# Mutational analysis of a minibinder against a bacterial cytoplasmic protein

The starting design was an 81-residue minibinder that placed three helices against a largely helical site on its target, a bacterial cytoplasmic protein.

Target sequence: MEDLVPDPRYLLRLAKTTMPYGKYLGTLLVDLPEPYLVWMRQKGFPAGELGAMLQCIYEVKVNGLEYLFDPLRRR

Starting binder sequence: MTEEELAKELEKALKRLFDLLAFHAAIMGNYKEFERQKKKLLDKYYKIYKDKISKKTLKKVFKRAERAGYKFLETFKKALQ

Backbone model:
């Protein structure tokens, strides 16, 4: 948990992580459609690091802050 | 979810958002955007959570998340010098 917040390498990992199962298997988390993230939040994000990453992506998208990922995506 | 659990999740969410804001601000050299978006997020989440989390707890959550964001921002500034 502590490694997830202040570590710039977490941000890079977040930008490169793909969905490990389900309808969007293999899709980058940052590329998941917002309606899908809304649906997952309503049902409850999975436990653990994957759920924390999905929560973060959800919050970024609903706040209109997707542009923050642009520098990270190019790598 | 209990109030305590909700406050912990909010704090985690804000810290992650502020870290991303700080990273972007340091790379792009736009610290005004960091302040603008930070205040916008805090105002939005206050409105959302004010009836679910006590004002005292919300102030603590916001203060801790802000401190973490500024600490991360200063770390990046020093690394870029």
């Amino acid at each position: 948990m502590e490694d997830l917040v202040p570590d710039p390498r977490y941000l890079l990992r977040l930008a490169k992580t793909t969905m490990p199962y389900g309808k969007y298997l293999g899709t980058l988390l940052v590329d998941l459609p917002e309606p899908y993230l809304v649906w997952m939040r309503q049902k409850g994000f999975p436990a653990g690091e994957l759920g924390a990453m999905l929560q973060c992506i959800y919050e970024v998208k609903v706040n209109g802050l997707e542009y923050l990922f642009d520098p990270l995506r190019r790598r | 979810m209990t109030e305590e659990e909700l406050a912990k999740e909010l704090e985690k969410a804000l810290k992650r958002l502020f870290d991303l804001l700080a990273f972007h601000a340091a790379i792009m050299g736009n610290y005004k955007e960091f302040e603008r978006q930070k205040k916008k997020l805090l105002d939005k989440y206050y409105k959302i959570y004010k009836d679910k989390i006590s004002k005292k707890t919300l102030k603590k959550v916001f203060k801790r998340a802000e401190r973490a964001g500024y600490k991360f921002l200063e770390t990046f500034k020093k690394a870029l010098q």

On binder helix 1, L17, L20, L21 and F23 covered a hydrophobic surface formed by target L11, V60, L68, F69 and L72. Helix 2 supplied hydrogen bonds around target N63 and Y67, while helix 3 lay against target P6 and P8.

All structures and outcomes described here were computed from models of the interface, not measured.

## Trial 1: D19W and H24V

On helix 1, binder D19 grazed target P6 and L11, while H24 rested against target Y67, L68 and P71. The predicted effect of D19W with H24V on binding was unfavorable, and the starting design was retained.

W19 spread across target V5, P6, D7 and L11, but V24 kept only target L68, and binder R16 left target C56. The added aromatic surface apparently did not offset these losses.

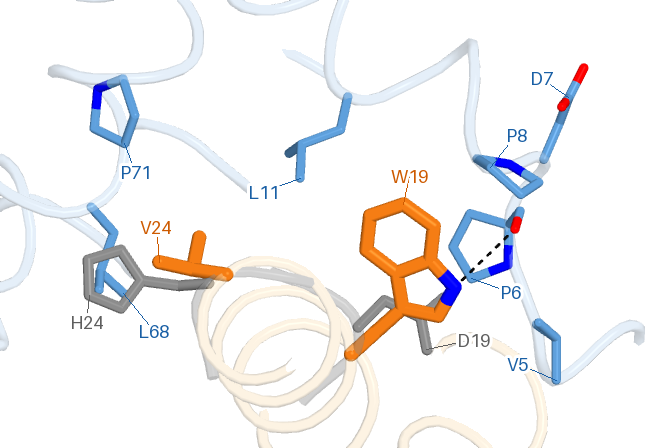
D19W and H24V near target P6, L11 and L68, with old side chains in gray, new ones in orange and target residues in blue. Dashes in these pictures mark polar contacts in a single prediction; only those that persist from model to model count as bonds in the text.

## Trial 2: K12L

Binder K12, on helix 1, had no persistent contact with the target. The K12L variant's modelled binding paralleled that of the starting design, and the mutation was not kept. Leucine also stayed clear of the target, which probably explains the indifference.

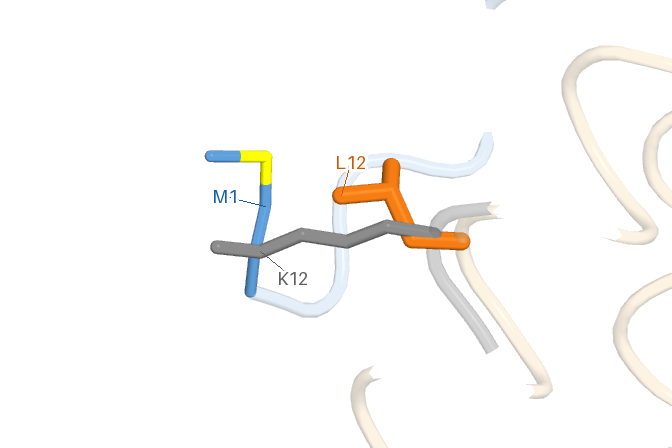
K12L shown with target M1.

## Trial 3: D19N

Binder D19, at the fringe of target P6 and L11, was replaced by asparagine. Per the model, binding moved upward, and this became the best design so far.

N19 lightly touched target P6, D7 and L11, and binder F23 gained contact with target P8. Removing a negative charge near target D7, without adding bulk, may have eased repulsion.

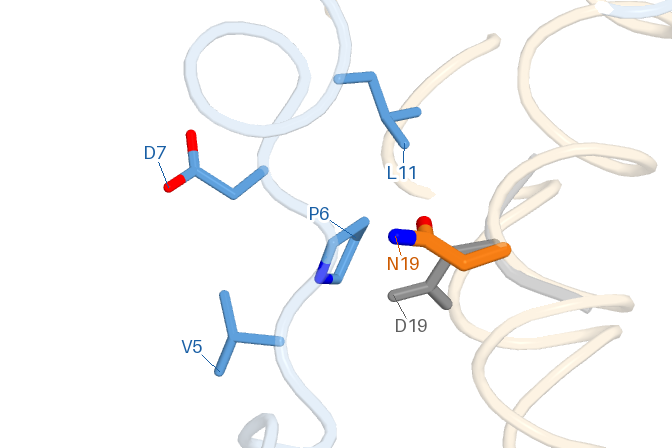
D19N beside target P6, D7 and L11.

## Trial 4: L20Y and F72N

Binder L20 sat against target L11, L68 and F69, and F72, on helix 3, against target L4 and P6. With L20Y and F72N, the computed outcome was a decline in binding, and both were discarded.

Y20 exchanged target L68 and F69 for C56 and V60, while N72 lost target L4. Tyrosine may have fitted the leucine's site poorly, and asparagine offered less nonpolar surface; either could have been responsible.

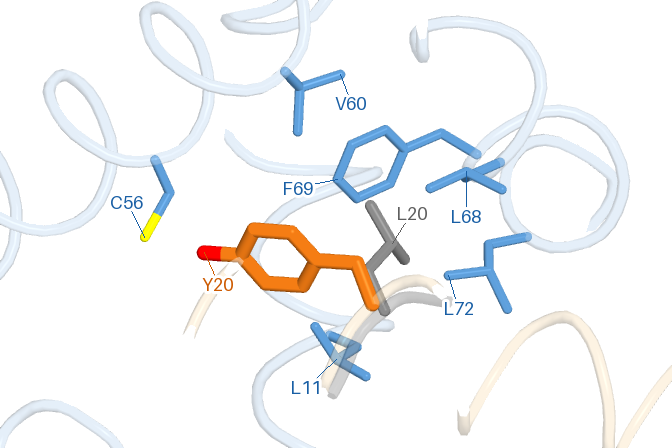
L20Y among target L11, C56, V60, L68 and F69.

## Trial 5: K44H

Binder K44, on helix 2, hydrogen-bonded to target N63 and the backbone of target V62. In silico, K44H was expected to lower affinity, and lysine was retained.

H44 merely brushed target N63, and the hydrogen bonds disappeared. The shorter, stiffer histidine probably could not place a donor where the lysine amine had reached.

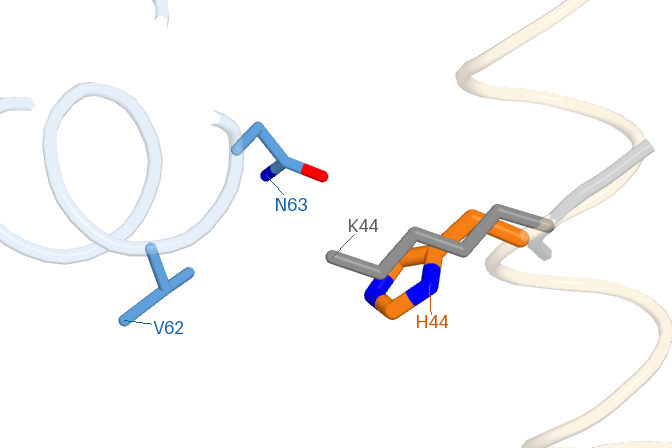
K44H beside target V62 and N63.

## Trial 6: A79I

Binder A79, on helix 3, made no lasting target contact. When A79I was evaluated for binding, the prediction was favorable, and it joined D19N in the best design so far.

I79 reached target P8, and binder F76 gained target L11 as binder L20 lost it. The larger hydrophobic side chain probably helped by extending the interface over the proline ring.

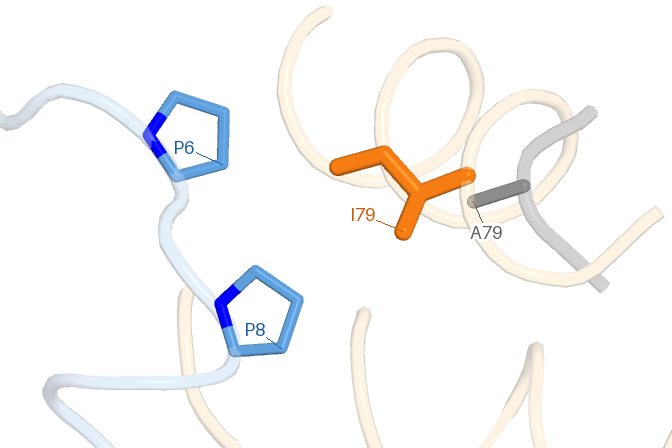
A79I near target P6 and P8.

## Trial 7: K44Q and F72Y

Binder K44 bonded to target V62 and N63, and F72 lay on target L4 and P6. In predicted binding, the variant with K44Q and F72Y fell far short of the best design so far and was dropped.

Q44 lost the hydrogen bonds, Y72 kept only target P6, and binder F76 and I79 lost target L11 and P8, respectively. Disruption of both helices 2 and 3 may explain the size of the drop.

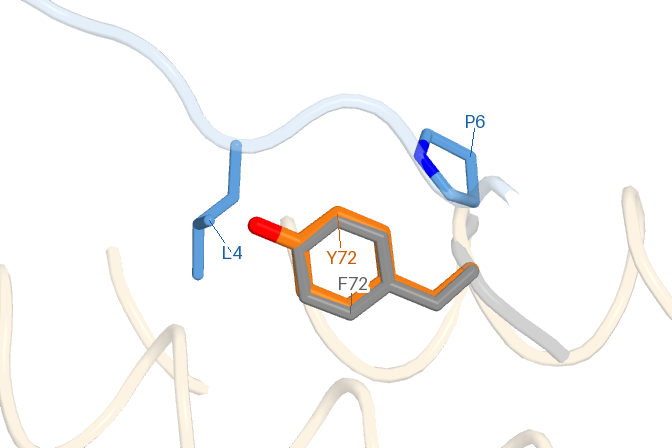
F72Y beside target L4 and P6.

## Trial 8: I27L and E33H

Binder I27, on helix 1, touched target P71, and E33, on helix 2, hydrogen-bonded to target Y67. After I27L and E33H, modelled binding rose, and both were carried forward.

L27 stayed on target P71. H33 preserved the hydrogen bond and also rested against target Y67, although binder H24 and Q37 lost contact with that tyrosine. The histidine ring may have improved the fit, but neither mutation was tested alone.

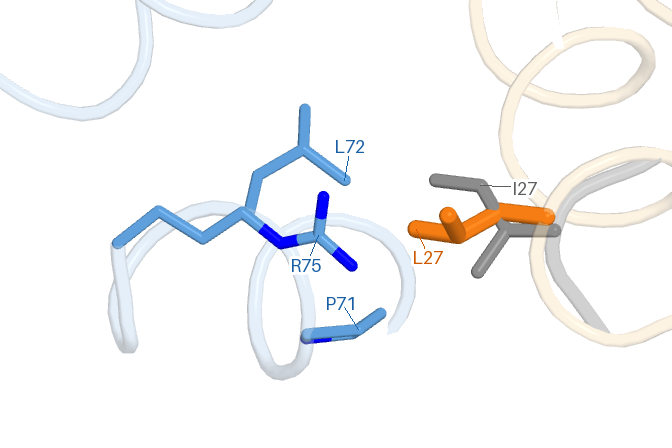
I27L near target P71, L72 and R75.

## Trial 9: F23V and H24F

Binder F23 lay against target P8, L11 and L72, and H24 against target L68 and P71. F23V and H24F were introduced together, and the outcome was a large decline in predicted binding. Neither was kept.

F24 added target Y67, but V23 retained only target L11, and binder I79 lost target P8. Valine was probably too small to bridge the target's helices as phenylalanine had, though H24F may also have contributed.

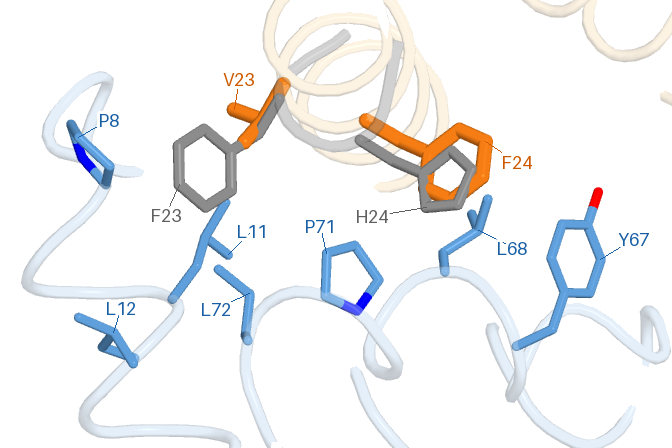
F23V and H24F with target P8, L11, Y67, L68, P71 and L72.

## Trial 10: L41R

Binder L41, on helix 2, nestled against target N63 and L65. L41R was predicted to lower affinity sharply and was rejected.

R41 formed a hydrogen bond to target N63 but lost target L65. The new bond apparently could not compensate for replacing a hydrophobic contact with a charged group.

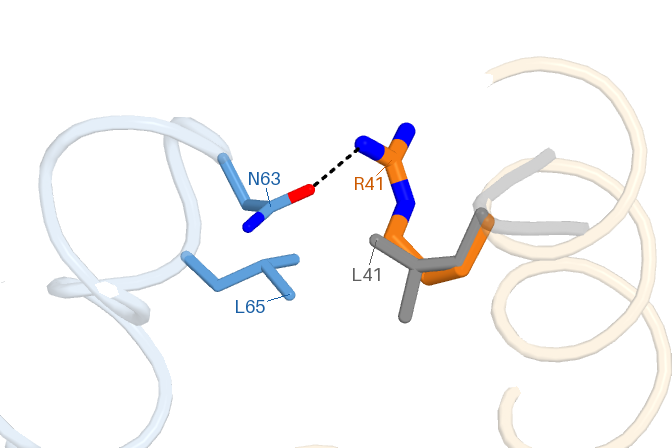
L41R beside target N63 and L65.

## Trial 11: K40R

Binder K40, on helix 2, did not consistently reach the target. The computed effect of K40R on binding was neutral, so lysine remained.

R40 hydrogen-bonded to the backbone of target N63. Such a peripheral bond may add little because it competes with water and restrains a flexible side chain.

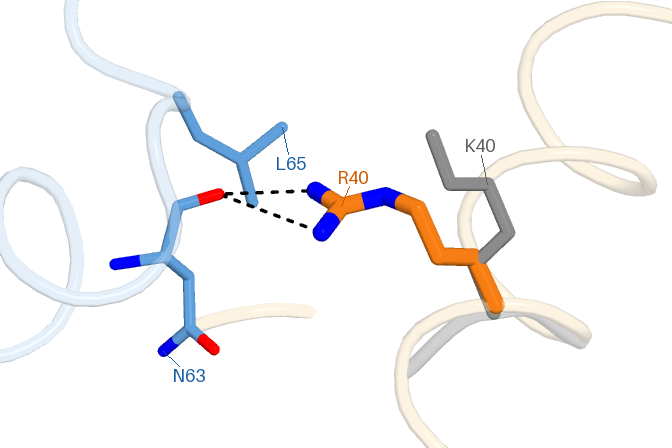
K40R near target N63 and L65.

## Trial 12: H24V and K71Y

Binder H24 touched target L68 and P71, whereas K71, on helix 3, had no stable target partner. In modelled binding, the variant with H24V and K71Y outperformed the best design so far and replaced it.

Y71 settled on target P6, V24 kept target L68, and binder L27 shifted from target P71 to R75. Aromatic rings pair well with proline, making Y71 a plausible source of the gain. H24V had also appeared in the unfavorable pair of trial 1, and its own effect remained unresolved.

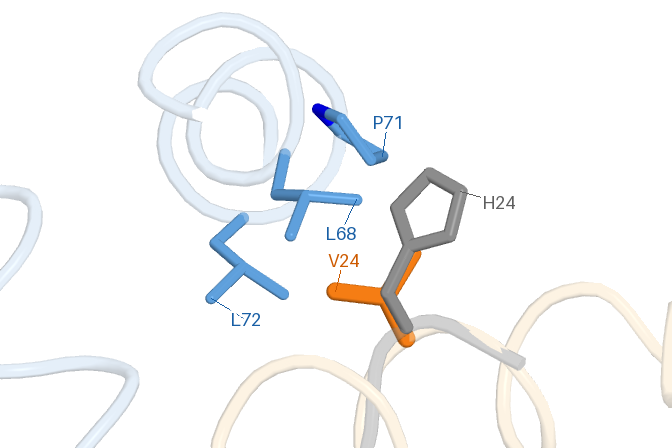
H24V near target L68, P71 and L72.

## Trial 13: A13G and L41Y

Binder A13, on helix 1, touched target E59, and L41 met target N63 and L65. Per the model, binding after A13G and L41Y moved steeply downward, and both were discarded.

The variant could not be placed reliably on the target, so contacts offered no explanation. Glycine may have destabilized the helix, or tyrosine may have crowded the leucine's site.

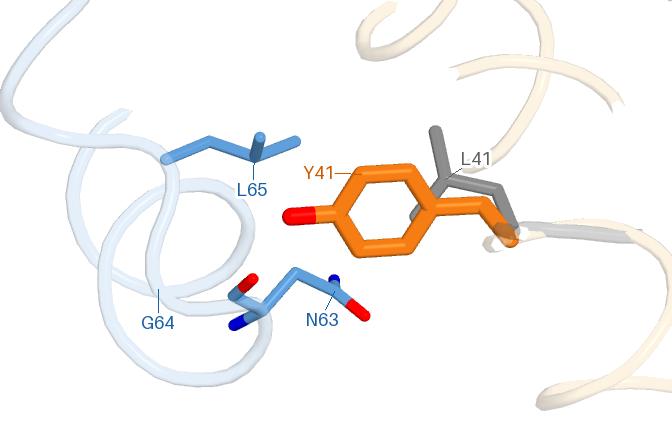
L41Y near target N63, G64 and L65, with the variant superimposed on the earlier design's pose.

## Trial 14: A13T

Binder A13, resting against target E59, was changed to threonine. Predicted binding was essentially unchanged, and alanine was retained.

T13 kept the contact and added a hydrogen bond to target E59. Threonine's weaker preference for helices may have cancelled any benefit.

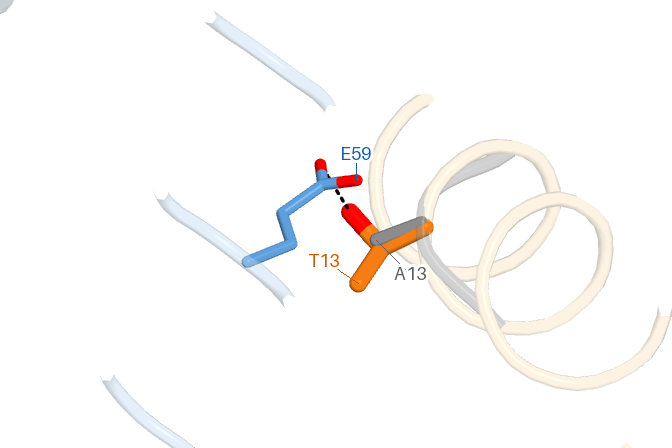
A13T beside target E59.

## Trial 15: R16N and L27Q

On helix 1, binder R16 lay on target C56 and formed a salt bridge with target E59, while L27 touched target R75. Together, R16N and L27Q were expected to lower affinity greatly and were not adopted.

N16 kept target C56 but lost the salt bridge, and Q27 only skimmed target P71. Binder F23 and M28 lost target L12 and P71, respectively. Lost charge pairing and looser packing probably outweighed gains elsewhere, including a hydrogen bond from binder Y45 to target E59.

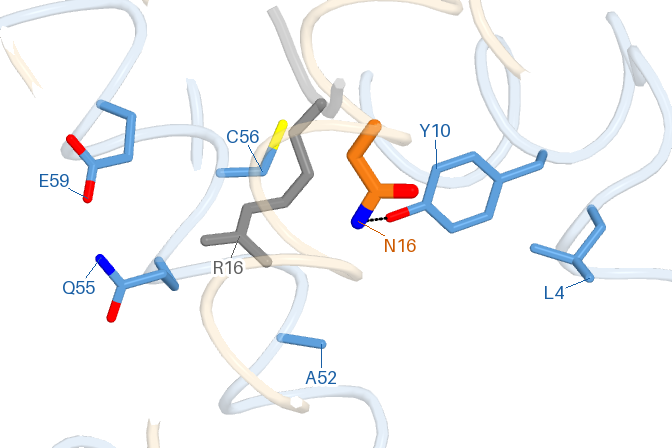
R16N near target Q55, C56 and E59.

## Trial 16: A13K and N19F

Binder A13 contacted target E59, and N19 now rested on target L4. The binding prediction for A13K with N19F was strongly unfavorable, and the pair was dropped.

K13 touched target E59 without forming a salt bridge. F19 moved onto target P6 and L11, while binder F72 lost target L4 and binder F76 lost target D7 and L11. A large ring at position 19 may compete with helix 3, consistent with trial 1, although neither trial isolated it.

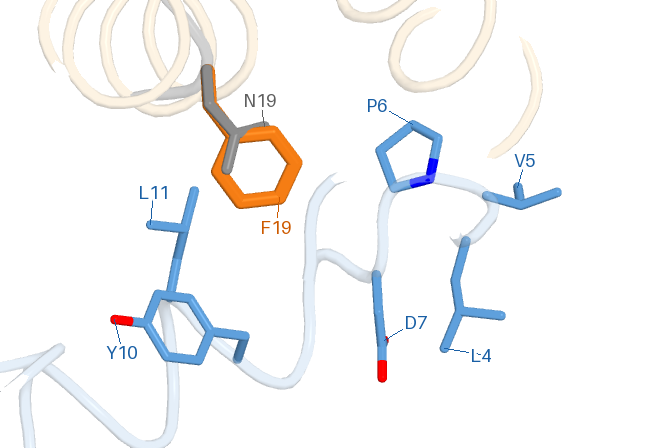
N19F among target L4, P6, D7 and L11.

## Trial 17: K15Y and K44E

Binder K15, on helix 1, grazed target L4, and K44 hydrogen-bonded to target V62 and N63. In computed binding, the variant with K15Y and K44E underperformed the best design so far and was set aside.

Y15 took over the contact with target L4 from binder N19, while E44 disengaged from the target. As with histidine and glutamine at position 44, loss of the lysine's hydrogen bonds was a likely cost.

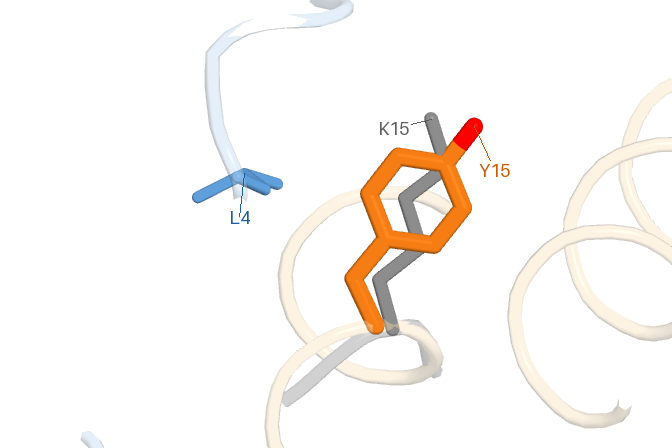
K15Y beside target L4.

## The final design and the target's preferences

The best design overall came from trial 12 and carried D19N, H24V, I27L, E33H, K71Y and A79I. Its interface was modelled with confidence, and its predicted binding was far better than that of the starting design.

Final binder sequence: MTEEELAKELEKALKRLFNLLAFVAALMGNYKHFERQKKKLLDKYYKIYKDKISKKTLKKVFKRAERAGYYFLETFKKILQ

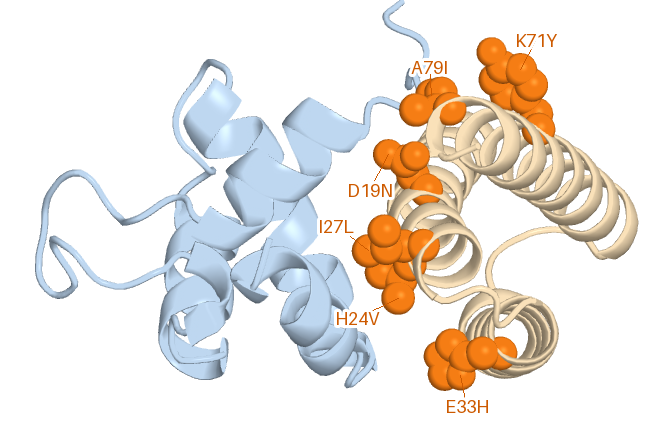
The final complex, with the target in pale blue, the binder in pale orange and side chains that differ from the start as orange spheres.

The predictions favored a hydrophobic face on binder helix 1, with L20 against target V60, L68 and F69, and the large ring of F23 spanning target P8, L11, L12 and L72. Around this face, the preferred design had a positive R16 opposite target E59, a small, neutral N19 and a nonpolar L27. On helix 2, the models favored aliphatic L41 against target L65 and the long donor K44 at target V62 and N63. On helix 3, they favored I79 on target P8 and aromatic Y71 and F72 around target P6. Of these preferences, only those at binder positions 19, 41, 44 and 79 rested on single mutations.

The predictions argued against replacing binder K44 or putting a charge at position 41. Paired mutations also cautioned against shrinking F23, placing bulky rings at 19, 20 or 41, and making 27 or 72 more polar. Extra hydrogen bonds from positions 13 and 40 brought no clear gain, and the models instead favored extending nonpolar contact over target P6 and P8 while preserving the existing polar anchors.